The target is alkyl hydroperoxide reductase E.

Target sequence: MALQIGDEAPDFTLTDHSGEAITLSELRGRPVVLVFYPAAFTGRCTGELCSIRDELAQFEGADARVFGVSVDTAASLGAFHEQEGLTFPLLSDFWPHGAVAQAYDAFLPERGVATRATYVIDREGRIAAHFRVSPSESRDMGAYREALAQLS

Starting binder sequence: SKLLIKKLIKIAENILIFLDKQIAKYEDMLEEIDEKEEAAEELLEEEGDEKYEEMIEEYKKQKKEIYKVIKVLNNMRDVVFDILQKLKQ

The predicted pose of the binder on its target:
């Protein structure tokens, strides 16, 4: 169940915050960064996602597409996305509940939410890097930079 | 009938947003209690005073009650989500 560097990233189709279907395997050709987080509207998650918004240029500099992934419903992600002025898509892993987070070993069954795990997926759909912090910590932008540096 | 269905969809979506905001409020409370529990655990390790054991047990009890509320909210959210999906069929 644990994913390794070089593994094909588990495929999925999720509805984003605007109601659009996003399929990971259709995104090949550009790197993808998946940012799992516990819940919209919470203080720490909001802070993390706003930091990504404020530093989006480094992801764009790597030609990467960034997606937030949580178990919130798509309707809630739409409201959250608008409220916080986010500029990258949020994906709803609500149904089947946490299925994508589980596939990425990023699900906390006791709390029914995603962990703070990040995966960097290369242009061919393989895992190039990943990192995580405890639920009580925030991911810093240096960790994203180091992970993006693994694309080559 | 199509107009009524669109109105019901919007209502369901608004209820889901409300429920997720309530869940988030309780999740923030859990995070605050987690931080207090971790601090108490550190002090117990350093000082060994049994008052910290009692504080940790009380924090665990508080979290258990909050989890019960979140479970009810999750159940309500599941029902509304199912209704929403059926309305969209």

All structures here are computed, and each change in binding reflects how a model rates the variant's predicted interface, not a measurement.

What does D28N do, given that the binder's D28, in its first helix, rests against target T42 and hydrogen-bonds to the backbone of G43? Predicted binding is weaker. N28 keeps both contacts, so they do not explain the result. The negative charge may matter beside target R44.

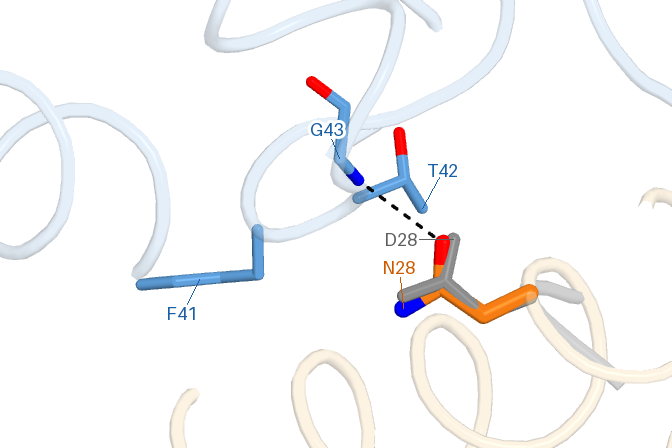
D28N near target F41, T42 and G43, with the old side chain in gray, the new one in orange and target residues in blue. Dashes in these pictures mark polar contacts in a single prediction; a bond that most other predictions lack is treated as absent in the text.

How does the starting design respond to K6Q, at a first-helix lysine with no lasting target contact? The modelled interaction stays about the same. Q6 also sits clear of the target, so its chemistry probably matters little. The edit is not kept.

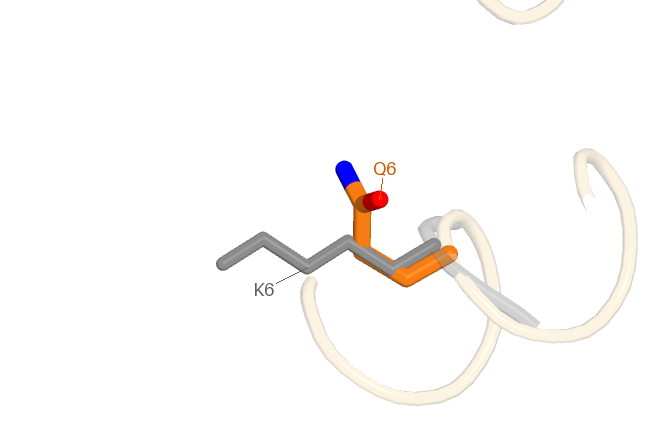
K6Q, with no target residue close enough to draw.

In the binder's second helix, D78 only grazes target F94. What comes of D78F? Predicted binding is essentially unchanged, and the starting design stays. F78 lies against target F94, W95 and H97, while binder E31 stops nestling against target R44. The aromatic patch seems to accept a ring, but here the added contact brings no net gain.

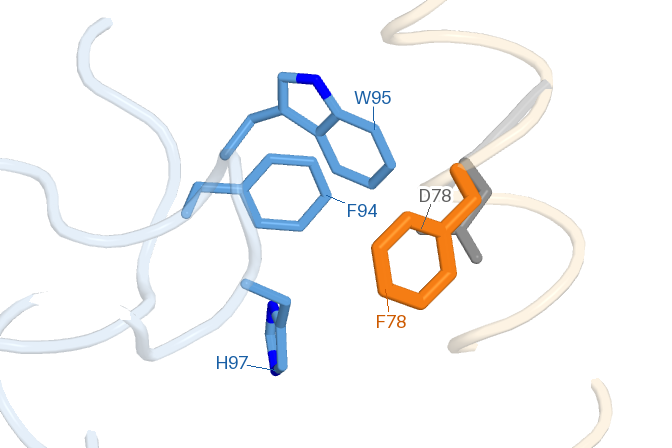
D78F beside target F94, W95 and H97.

Binder L16 touches target T73 and shares a backbone hydrogen bond with S76. Binder D20 hydrogen-bonds to both, despite the like charge of target D72 nearby. How does L16N/D20E fare? This variant is expected to be a weaker binder. N16 only brushes T73 and S76, and E20 loses the hydrogen bonds while remaining near D72. The patch may favor leucine's nonpolar bulk, aspartate's short reach, or both.

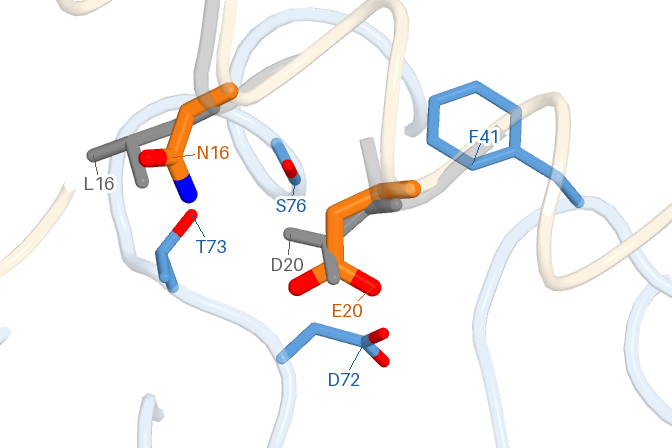
L16N/D20E near target F41, D72, T73 and S76.

What about D20I/R77K, which changes that same aspartate and a second-helix arginine lying against target T73 and F94? The modelled interaction gets much weaker. I20 touches target F41 instead of bonding to T73 and S76, K77 has no stable contact, and binder L16 loses its hold on T73 and S76. Removing the repulsion from D72 probably cannot repay the lost hydrogen bonds, though the two edits cannot be separated.

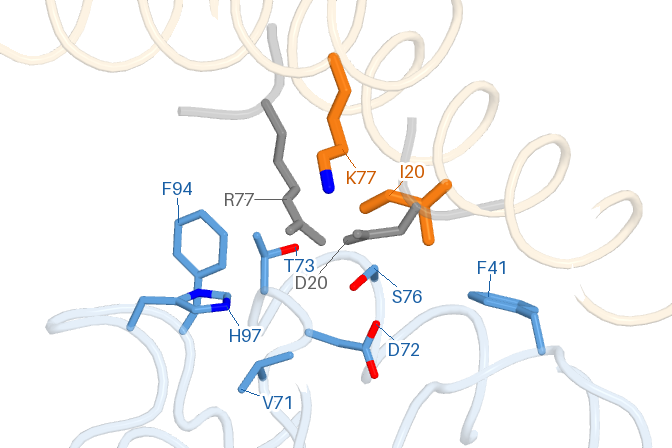
D20I/R77K among target residues including F41, D72, T73, S76 and F94.

Binder E13 sits against target A75, one turn from L16 and its contacts with T73 and S76. What follows from E13F/L16T? Predicted binding is far weaker. F13 still touches only A75, T16 keeps T73 without the backbone hydrogen bond, and binder R77 leaves T73. The ring may be too bulky, or threonine, a poor helix former, may be an inadequate substitute for leucine.

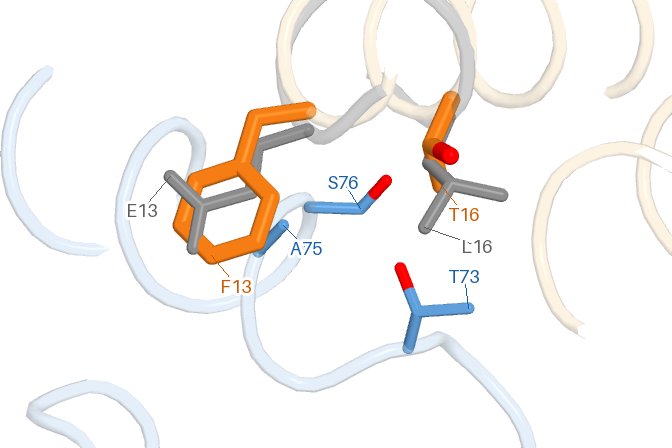
E13F/L16T beside target T73, A75 and S76.

Binder E27 forms a salt bridge with target R111, and binder F81 leans on target F94 and W95. Where does E27I/F81Y lead? The variant is expected to be a stronger binder and becomes the best design so far. I27 gives up the salt bridge to settle against target T42 and V113, while Y81 keeps the same aromatic partners. Binder L30 now meets R111, and D20 gains a hydrogen bond to the T73 backbone, although L16 loses its bond to S76. A snug nonpolar contact may be worth more than an exposed salt bridge, but the tyrosine could also contribute.

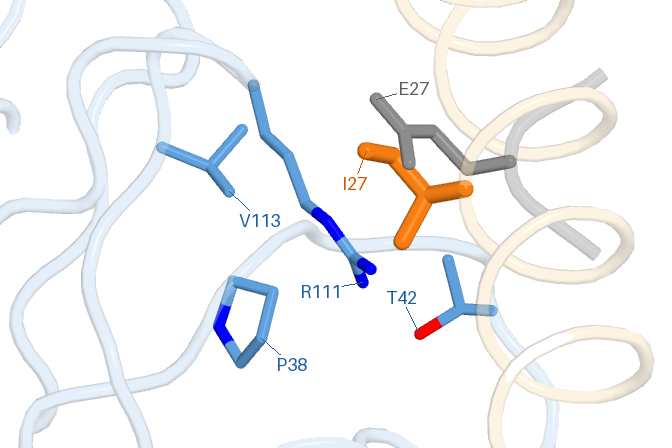
E27I near target P38, T42, R111 and V113.

On this new background, binder I27 touches target T42 and V113, and binder R77 touches T73 and F94. What is the effect of I27E/R77Q? The modelled interaction gets far weaker. The model cannot place this binder with confidence, so no new contacts can be described. Putting a charge back beside T42 and V113 plausibly hurts, but the starting design tolerated E27, so Q77 or the combination may be involved.

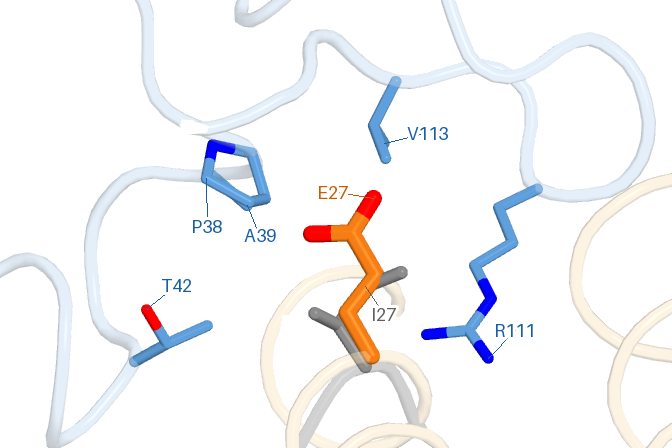
I27E, with the variant overlaid on the earlier design's pose, near target P38, A39, T42, R111 and V113.

Binder D78 still only skims target F94. What does D78F do with I27 and Y81 in place? Predicted binding is stronger, and the edit joins the best design so far. F78 again meets target F94, W95 and H97, while binder R77 trades its contact with T73 for a hydrogen bond to the V71 backbone. Since this edit made no difference earlier, its value appears to depend on context. Perhaps I27 or Y81 seats the binder so that the ring's contacts count.

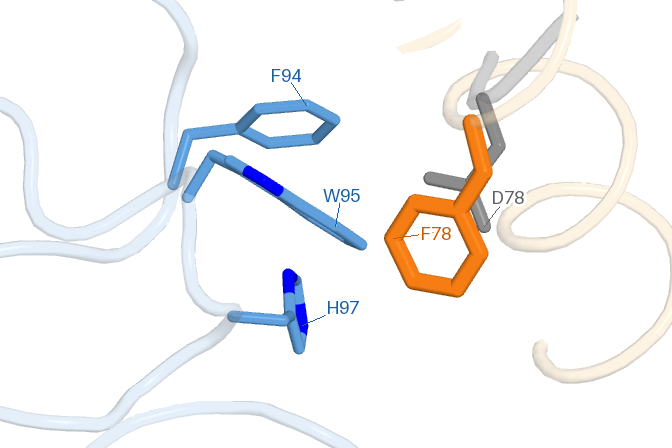
D78F beside target F94, W95 and H97.

With F78 carried forward, how does E38D affect the binder, whose E38 hydrogen-bonds to target S136? Predicted binding hardly moves, and E38 stays. D38 makes the same bond, suggesting that either acid can reach the serine.

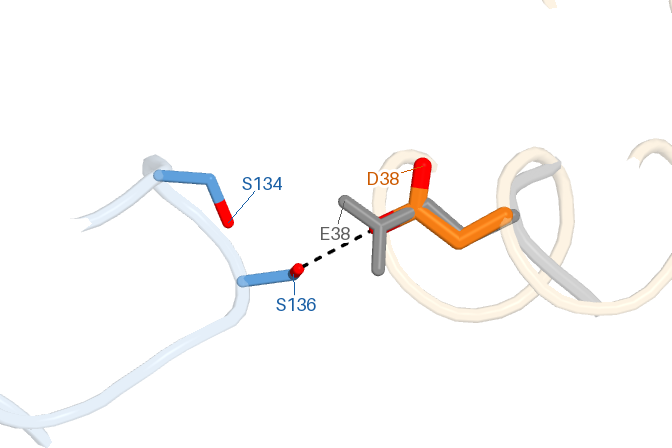
E38D near target S134 and S136.

Binder R77 now bonds to the backbone of target V71 and rests on F94. What happens with R77A? The modelled interaction is about as strong as before, and the edit is not adopted. A77 loses the hydrogen bond but still touches F94. The arginine thus seems dispensable with F78 present, though it may have mattered more in the earlier designs.

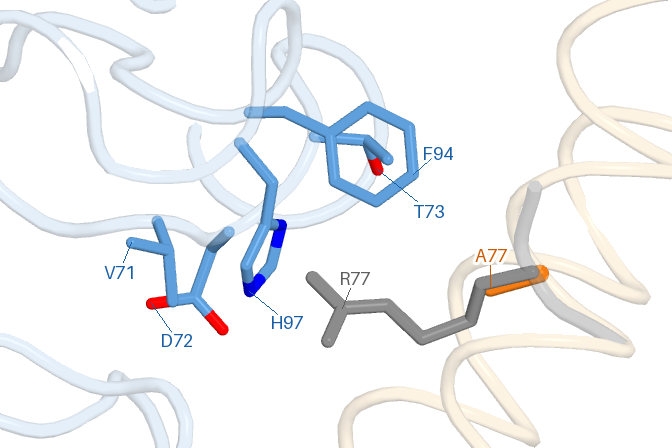
R77A near target V71, D72, T73, F94 and H97.

Binder D28 contacts target T42 and the G43 backbone, while Y67, in the second helix, lies along target E110 and R111. How does D28L/Y67H compare with the best design so far? It is expected to be a weaker binder. L28 makes no persistent contact, H67 keeps only E110, and binder I27 slips off T42. Leucine's side chain cannot hydrogen-bond and, like asparagine, lacks the charge, which fits a preference for aspartate. The smaller ring at 67 may cost something too.

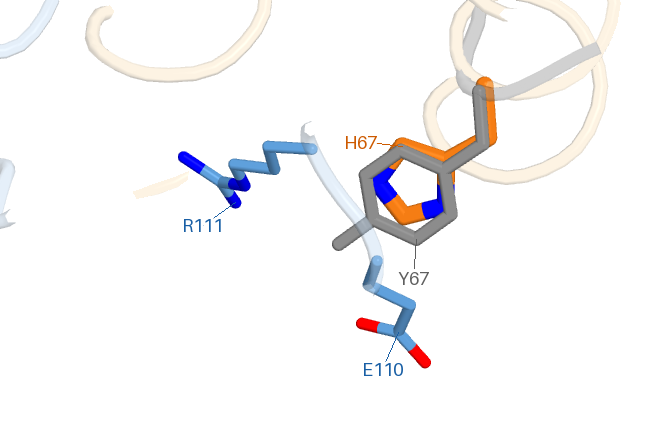
Y67H beside target E110 and R111.

Binder E65, also in the second helix, has no regular contact with the target. What does E65A bring? Predicted binding remains much the same, so E65 is retained. A65 is equally out of contact, which probably explains the indifference.

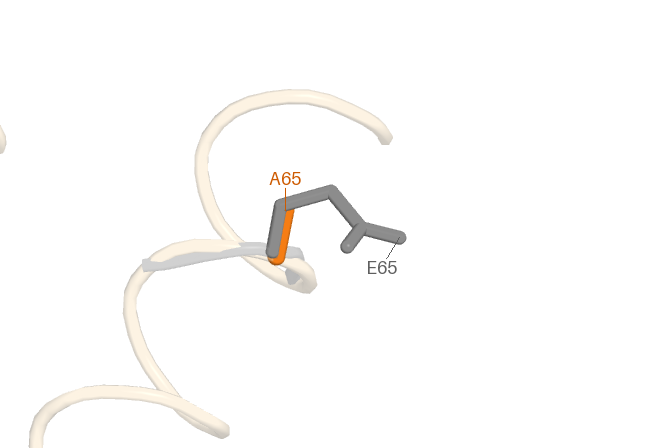
E65A, with no target residue near enough to show.

What results from E13M/L30Y, where binder E13 touches target A75 and binder L30 touches target R111? The modelled interaction gets much weaker. Both new side chains keep those partners, but binder I27 loses target V113, I17 shifts from S76 to A79, and E31 leaves P135. The bulky tyrosine may push the helix out of place. Alternatively, position 13 may prefer its acid, since both variants that make it nonpolar do badly.

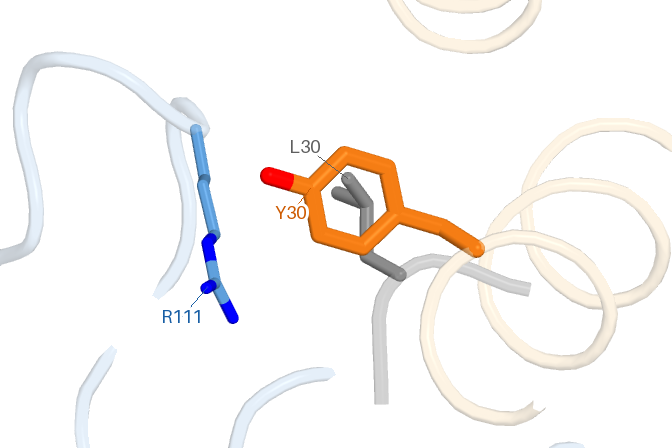
L30Y beside target R111.

Binder D20 hydrogen-bonds to target T73 and S76, and binder E31 forms salt bridges with target R44 and R116 while touching P135. How does D20E/E31M turn out? Predicted binding is weaker. E20 keeps the hydrogen bonds this time but presses against the like-charged D72, and M31 touches only target P38. The lost salt bridges are a likely cost, although the crowded acids may add to it.

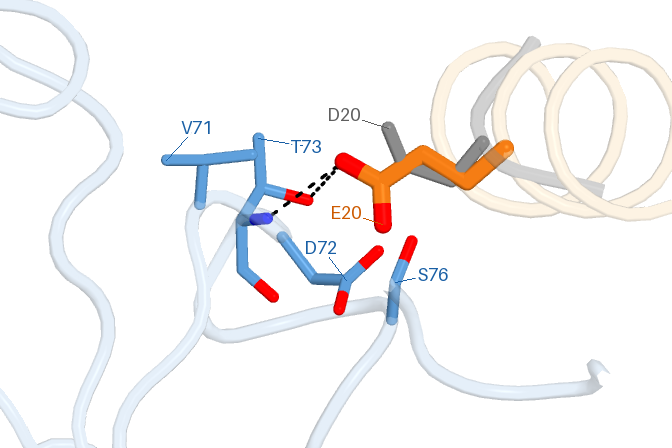
D20E near target V71, D72, T73 and S76.

The best design overall carries E27I/D78F/F81Y. Its interface is modelled with confidence, and it is expected to be a stronger binder than the starting design.

Final binder sequence: SKLLIKKLIKIAENILIFLDKQIAKYIDMLEEIDEKEEAAEELLEEEGDEKYEEMIEEYKKQKKEIYKVIKVLNNMRFVVYDILQKLKQ

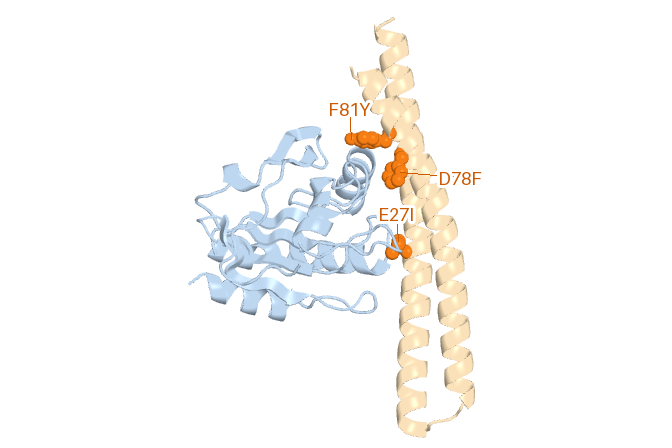
The final complex, with the target in pale blue, the binder in pale orange and the side chains that differ from the start as orange spheres.

For this target, the predictions favor a first helix that mixes nonpolar and acidic contacts. Binder L16 and D20 suit target T73 and S76, and a branched nonpolar residue at 27 suits T42 and V113. Aspartate is preferred at 28, beside target T42 and G43, while binder E31, D34 and E35 pair with the target's arginines R44, R111 and R116. On the second helix, they favor aromatic rings at 78 and 81 against target F94 and W95, with Y67 along E110 and R111. The benefit of F78 appears only alongside I27 and Y81.

Binder positions 6, 38 and 65 tolerate the edits tried, as does 77 once F78 is present. The predictions argue against removing the charge at 28. Less certainly, because these edits came in pairs, they also disfavor replacing L16, D20, I27 or E31, making 13 nonpolar, enlarging 30 or shrinking 67.